# Shaping a minibinder for a DUF2787 protein

A lone histidine sits among the hydrophobic and charged side chains of a largely strand-built site on our target, a DUF2787 domain-containing protein from Acinetobacter.

Target sequence: MKFSILDYKVLQFVFRADDQIIRFFNKPKKSDILPVKVKIVIPNEEEASGKEFLLIFRIDAKDFLGELEDGFFQLHFVVRFGAEEIIPENFDKTDWLESSLTEKGFPLVVSWLNNFFVNSGYNTYFTNNYHFEEM

Starting binder, 75 residues: RRRIRIRVSLDENDNYNVEVIDDDDEELDEEEEEEILEEALLAILALKAFGPKGARVILPDPKRIEDDDDDDDDD

Predicted structure:
């Protein structure tokens, strides 16, 4: 199945540095698993001909740093995909979910994160190591 | 873990309505309801940003996604 990224938006990004945040994001290479929560939004067929869907990626510092004293990091990143076929009712049970996440969606999110942190003066680099969390 | 589906639709008064569709036939506890509400609000924001007025929201089963990656120590 072929997918294309039609659009993306950052719907929320909140960042407040503290000692924990600074130490984490100043490591030059991140081999840690990056926990990512994801959900699927499938617009009604009359809205998008049934061939589009959204993946909403949620990354929250509490999921990989634990309880924070004063820092905060939260990203809500939405990617809109187009497909060649009607989105199936059981999309989450198909290879579509893994393919869209691993091949297209998550690399885009990681690229955005790397650009932000490098441009913000941090010495860090995220890889595509990830771990999807339940809600 | 359970699979939860949510239906979101825009009514005639420009209010979004959220309906929980539970495929696993299990009762939701209070924590699950709060998480579902939070996810529904984020989905609504995404719909407003991209244009569609209604959607199905699927919260994937965590067991279909890799649990852990045993990698190098940072010591």

All structures and binding outcomes here are computed, and none has been tested by experiment. Each design makes replacements in the template, the best binder so far. The first template has no reliable predicted pose.

## Design 1

Can changing strand alanine 55 to leucine and loop aspartate 68 to phenylalanine, neither with known contacts, help the binder out-bind the template?

Prediction: No, it falls short. The pose remains uncertain, so contacts offer no explanation.

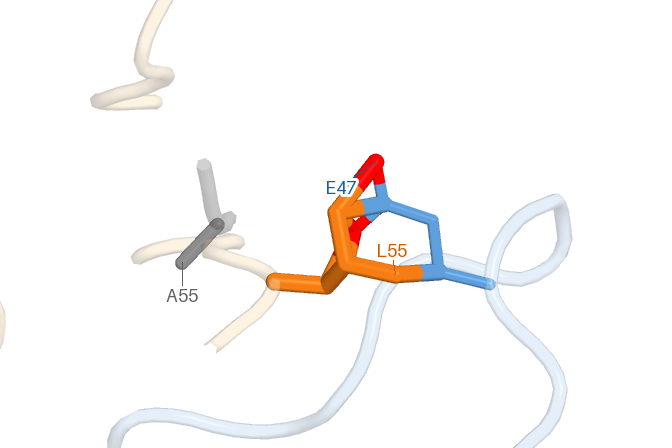
Alanine 55 to leucine near target Glu47, old binder overlaid on the new pose, with old side chains gray, new ones orange and target residues blue. Here and below, any dashes link polar atoms that lie close in one sampled model; the text follows the consensus of the predictions, so the two can differ.

## Design 2

What is alanine 46 to leucine, in the still unplaced binder's helix, likely to do to binding?

Prediction: Likely diminish it. Again, there is no dependable pose to interpret.

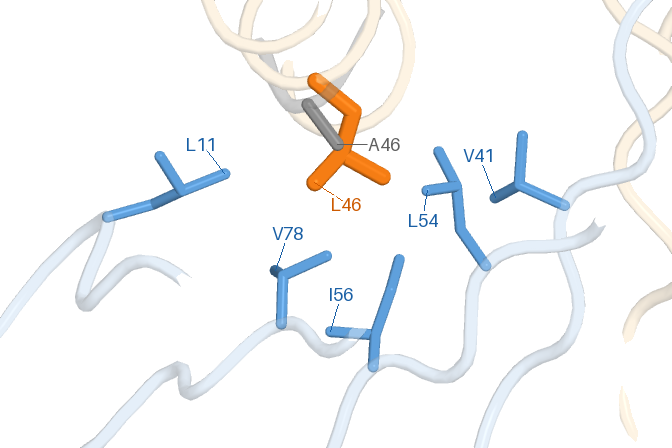
Alanine 46 to leucine, with target Leu11, Val41, Leu54, Ile56 and Val78.

## Design 3

Loop residue Pro52 also lacks established contacts. If we changed proline 52 to tyrosine, would binding suffer?

Prediction: No, it would improve greatly, making this the template. A credible pose appears, with Tyr52 against target Pro43, Glu47, Leu54 and Arg80 and hydrogen-bonded to target Glu52. A broad ring with a polar tip probably anchors the loop as proline cannot.

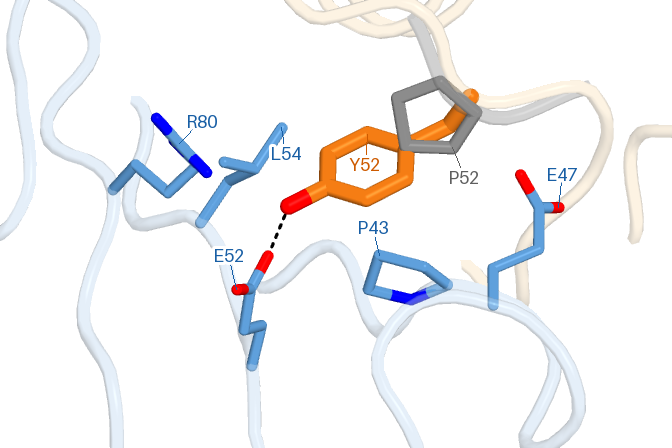
Proline 52 to tyrosine, with target Pro43, Glu47, Glu52, Leu54 and Arg80.

## Design 4

Strand residue Ile58 pairs backbones with target Ile40 and touches both it and Asp92; loop residue Pro60 meets target Glu134. Do isoleucine 58 to leucine and proline 60 to methionine weaken the interaction?

Prediction: No, it is essentially unaffected, and the template stays. Leu58 keeps those contacts and adds target Ile42, while Met60 meets target Met135. Backbone pairing presumably accommodates either isomer at 58.

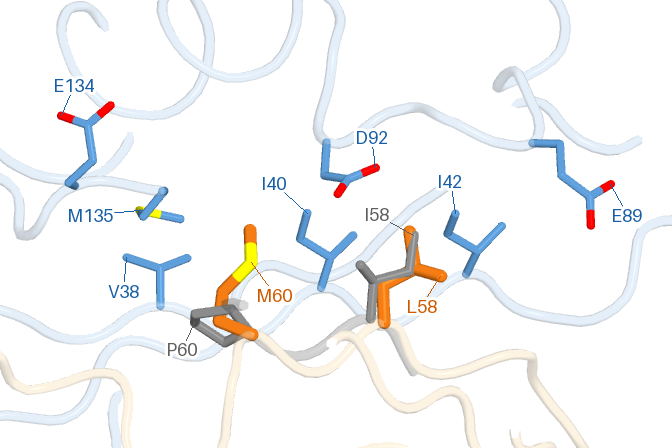
Isoleucine 58 to leucine and proline 60 to methionine, with target Ile40, Ile42, Asp92, Glu134 and Met135.

## Design 5

In the helix, Glu39 forms salt bridges with target Lys39 and Arg58 and touches Met135. Phe50 covers target Asp7, Tyr8, Lys9, Leu54, Val78 and Arg80. Are glutamate 39 to aspartate and phenylalanine 50 to isoleucine likely to harm binding?

Prediction: Yes, likely harmful. Asp39 keeps both bridges but loses target Met135. Ile50 reaches only target Asp7, Leu54 and Arg80, and binder Tyr52 loses the latter two. Isoleucine may be too small for this patch.

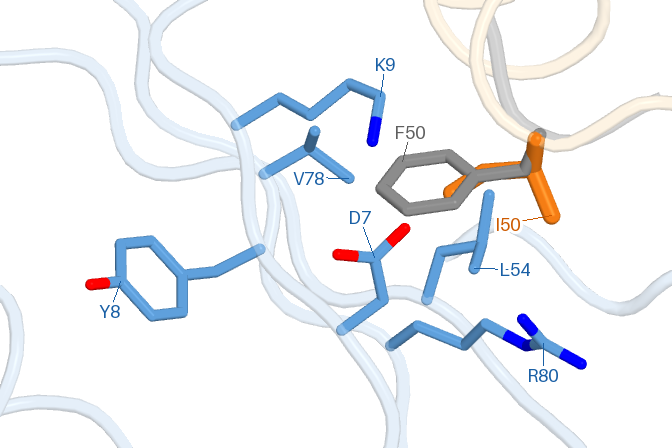
Phenylalanine 50 to isoleucine, with target Asp7, Tyr8, Lys9, Leu54, Val78 and Arg80.

## Design 6

Would glutamate 39 to aspartate alone, shortening the acid that bridges target Lys39 and Arg58, outcompete the template?

Prediction: Plausibly not; they look evenly matched, so Glu39 stays. Both bridges survive, suggesting that charge matters more than length here and that Ile50 caused the previous setback.

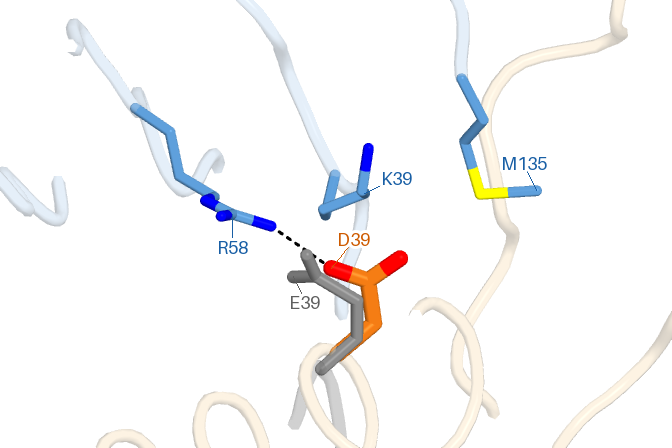
Glutamate 39 to aspartate, with target Lys39, Arg58 and Met135.

## Design 7

Helix residue Leu45 rests on target Leu11, and strand residue Val57 on target Val41. Can a design with leucine 45 to proline and valine 57 to phenylalanine out-bind the template?

Prediction: No, it falls short. Phe57 still meets target Val41, but Pro45 only grazes target Leu11, and binder Leu42 loses target Ile56 and His76. Proline, lacking a backbone NH, may disturb the helix, though the replacements are not separated.

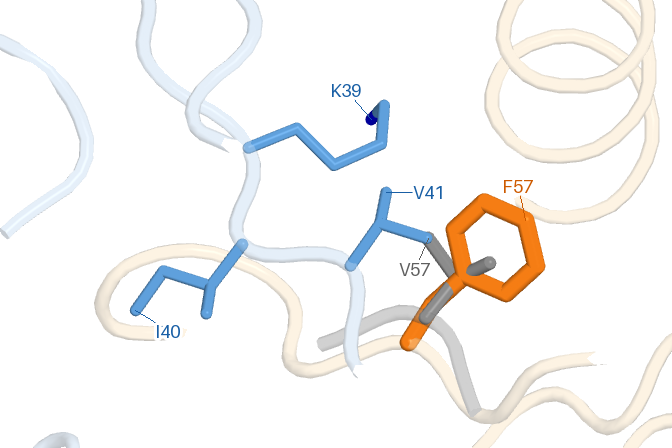
Valine 57 to phenylalanine, with target Lys39, Ile40 and Val41.

## Design 8

Binder Gly51 grazes target Glu47, Ala55 skims target Val41 through Asn44, Val57 rests on target Val41, and Asp61 brushes target Glu134. What are glycine 51 to methionine, alanine 55 to tryptophan, valine 57 to proline and aspartate 61 to asparagine likely to do to binding?

Prediction: Likely diminish it severely. No reliable pose remains. Tryptophan's bulk or proline's rigidity could disrupt strand pairing, but no single replacement can be blamed.

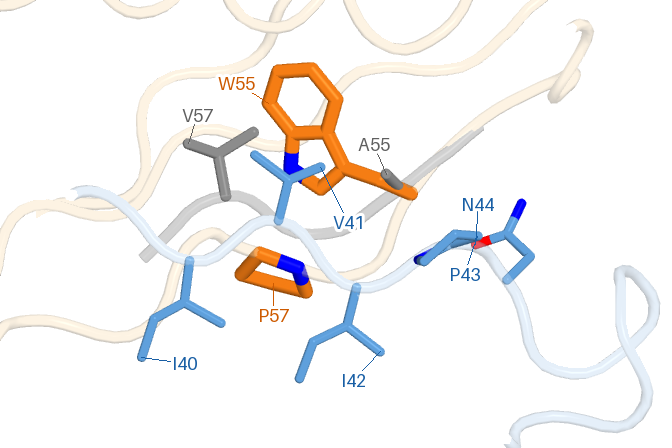
Alanine 55 to tryptophan and valine 57 to proline, with target Ile40 through Asn44.

## Design 9

Helix residue Ala43 lightly touches target Val41 and Ile56; loop residue Leu59 contacts target Lys39 and Met135. If we changed alanine 43 to glutamate and leucine 59 to valine, would binding suffer?

Prediction: No, it would hold steady, leaving the template unchanged. Glu43 bridges to target Lys39, but binder Glu39 stops packing against that lysine and Val59 loses target Met135. Gains and losses may cancel.

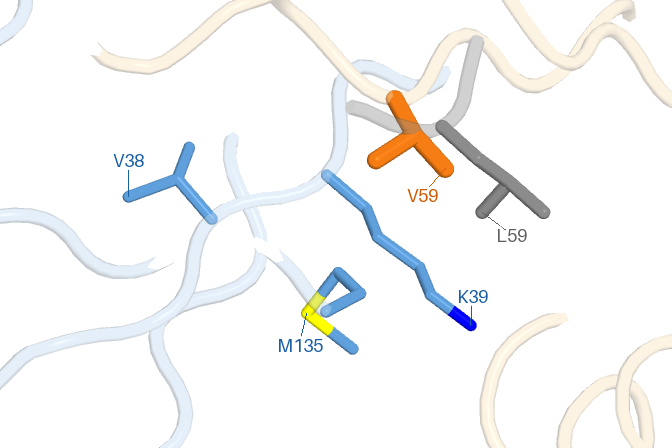
Leucine 59 to valine, with target Val38, Lys39 and Met135.

## Design 10

In the loop, Pro60 leans on target Glu134 and Asp61 brushes it. Do proline 60 to glutamate and aspartate 61 to asparagine weaken the interaction?

Prediction: No, it is essentially unaffected, and neither is kept. Glu60 grazes target Val38 and Met135, while Asn61 has no lasting partner. This stretch seems tolerant.

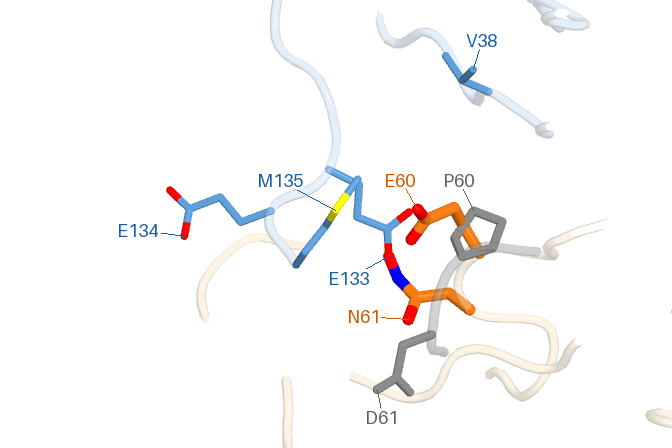
Proline 60 to glutamate and aspartate 61 to asparagine, with target Val38, Glu134 and Met135.

## Design 11

Strand residue Val20 has no steady target contact; helix residue Leu42 lies against target Ile56 and His76. Are valine 20 to isoleucine and leucine 42 to isoleucine likely to harm binding?

Prediction: No, likely beneficial, and both enter the template. Ile42 keeps the same partners and Ile20 gains none, while binder Ala46 loses target Val78. The contacts do not explain the gain.

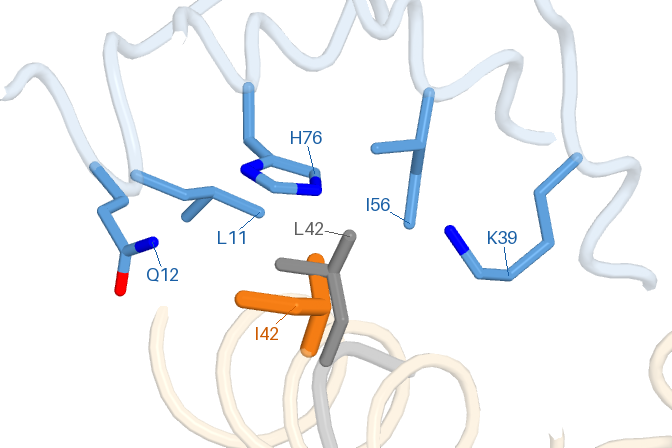
Leucine 42 to isoleucine, with target Ile56 and His76.

## Design 12

Binder Ile42 contacts target Ile56 and His76, Ala49 meets target Lys9, Phe50 covers the patch around target Leu54 and Val78, and Ala55 skims target Val41 through Asn44. Would a design with isoleucine 42 to threonine, alanine 49 to valine, phenylalanine 50 to aspartate and alanine 55 to valine outcompete the template?

Prediction: No, plausibly it would lose badly. The pose becomes unreliable. Smaller polar residues at 42 and 50 probably strip away hydrophobic packing, though all four replacements may contribute.

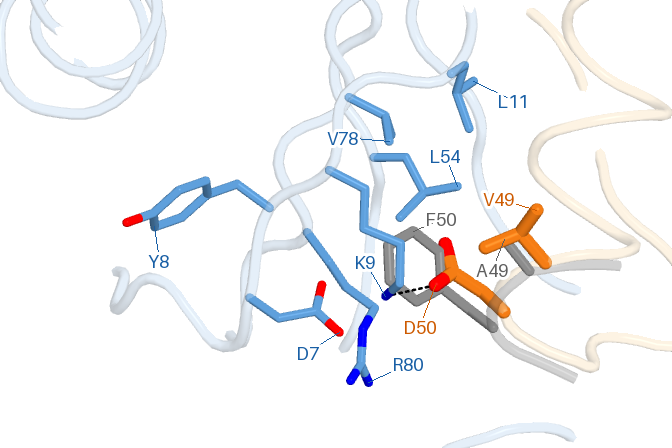
Phenylalanine 50 to aspartate and alanine 49 to valine, with target Asp7, Lys9, Leu54, Val78 and Arg80.

## Design 13

Binder Ile42 touches target Ile56 and His76, while Tyr52 lies against target Pro43, Glu47, Leu54 and Arg80 and bonds to Glu52. Can a design with isoleucine 42 to leucine and tyrosine 52 to leucine out-bind the template?

Prediction: No, it falls short. Leu42 keeps both partners, but Leu52 retains only target Pro43. Losing the ring and hydroxyl is a likely cost, although reverting position 42 may also matter.

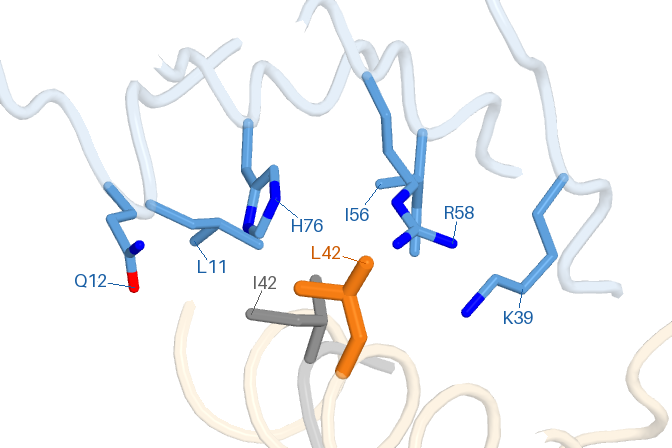
Isoleucine 42 to leucine, with target Ile56 and His76.

## Design 14

Binder Ala55 skims target Val41 through Asn44, and Asp61 sits near the like-charged target Glu134. What are alanine 55 to threonine and aspartate 61 to asparagine likely to do to binding?

Prediction: Likely nothing, so the template stands. Thr55 makes the same light contacts, and Asn61 meets target Val38. The pose shifts, and binder Glu38 takes over from Glu39 in bridging target Arg58, perhaps an even trade.

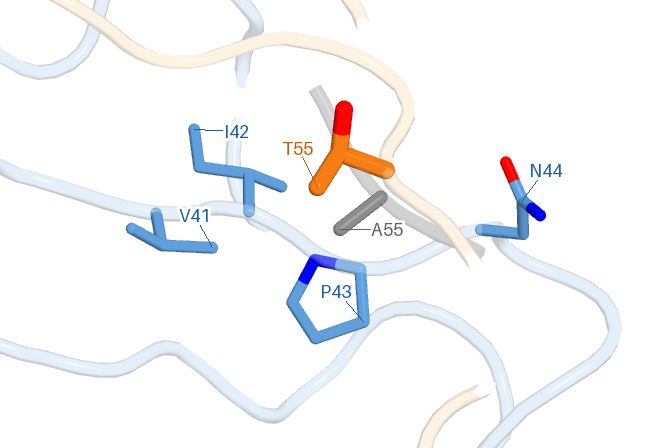
Alanine 55 to threonine, with target Val41 through Asn44.

## Design 15

In the helix, Glu34 has no steady target partner, while Phe50 spans target Asp7 through Lys9, Leu54, Val78 and Arg80. If we changed glutamate 34 to alanine and phenylalanine 50 to tyrosine, would binding suffer?

Prediction: No, it would improve, and both are carried forward. Tyr50 keeps every partner except target Tyr8 and hydrogen-bonds to target Asp7. Adding a hydroxyl while preserving the ring plausibly helps, though Ala34, still without contacts, could contribute.

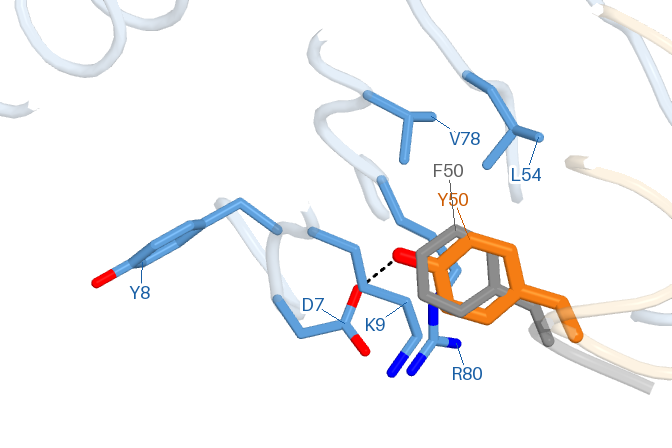
Phenylalanine 50 to tyrosine, with target Asp7, Lys9, Leu54, Val78 and Arg80.

## Design 16

Binder Ile4, Asp22 and Asp75 lack steady target contacts, while Glu39 bridges target Lys39 and Arg58. Do isoleucine 4 to valine, aspartate 22 to glutamate, glutamate 39 to aspartate and aspartate 75 to asparagine weaken the interaction?

Prediction: No, it tightens, and all four join the template. Asp39 keeps both bridges; the others remain without partners. The pose shifts, pairing binder Arg5 with target Asp92 and binder Glu35 with target Lys37. These salt bridges may explain the gain, since Asp39 alone was neutral earlier.

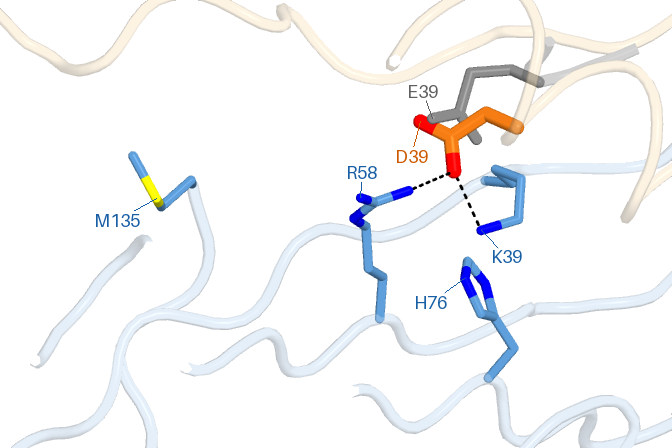
Glutamate 39 to aspartate, with target Lys39, Arg58, His76 and Met135.

## Design 17

Strand residue Val57 rests on target Val41. Is valine 57 to glutamine likely to harm binding?

Prediction: Yes, likely very harmful. The pose shifts, and Gln57 leaves target Val41 to pair backbones with target Ile42. Binder Glu38 loses its hydrogen bond to target Gln74. Compact, strand-favoring valine probably holds an alignment that long, polar glutamine cannot.

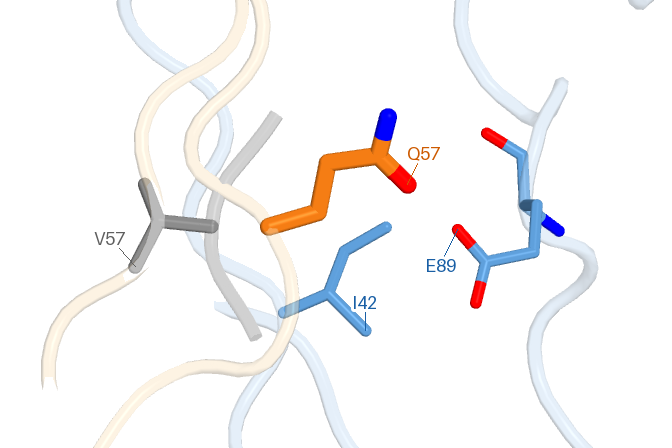
Valine 57 to glutamine, old binder overlaid on the new pose, with target Ile42 and Glu89.

## Design 18

In the loops, Lys53 hydrogen-bonds through its backbone to target Glu47, and Asp74 has no steady partner. Would a design with lysine 53 to arginine and aspartate 74 to alanine outcompete the template?

Prediction: Plausibly not; they look evenly matched, and neither is kept. Arg53 preserves the bond, presumably because it needs no particular side chain, and Ala74 gains no contact.

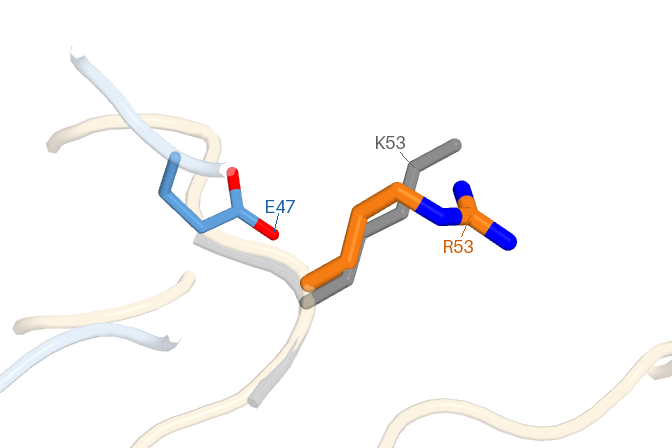
Lysine 53 to arginine, with target Glu47.

## What this target wants

Design 16 is the best overall, with a confidently modelled interface and far better predicted binding than the start. It carries Val4, Ile20, Glu22, Ala34, Asp39, Ile42, Tyr50, Tyr52 and Asn75.

Final binder: RRRVRIRVSLDENDNYNVEIIEDDDEELDEEEEAEILEDALIAILALKAYGYKGARVILPDPKRIEDDDDDDDDN

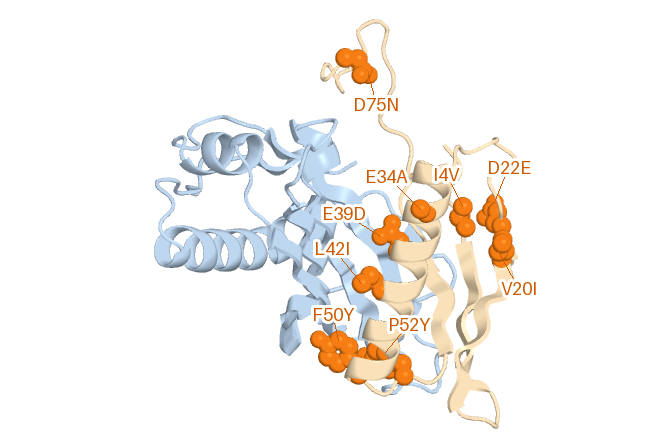
The final complex, target pale blue and binder pale orange, with side chains that differ from the start as orange spheres.

The predictions favor two binder tyrosines whose rings cover the surface around target Leu54, with Tyr50 bonding to target Asp7 and Tyr52 to target Glu52. Tyr52 has the clearest support, having been introduced alone. They also favor a binder strand pairing through Gly54, Arg56 and Ile58 with target Asn44, Ile42 and Ile40, with a compact valine at 57 against target Val41.

Along the binder helix, the models favor hydrophobic Ile42 and Leu45 against target His76 and Leu11, and acids at 35, 38 and 39 facing target Lys37, Lys39, Arg58 and Lys62. Binder Arg5 and Arg56 complement target Asp92.

The predictions argue against glutamine at binder position 57 and, less directly, against losing either aromatic ring, making position 42 polar, or putting proline into the contacting helix or strand.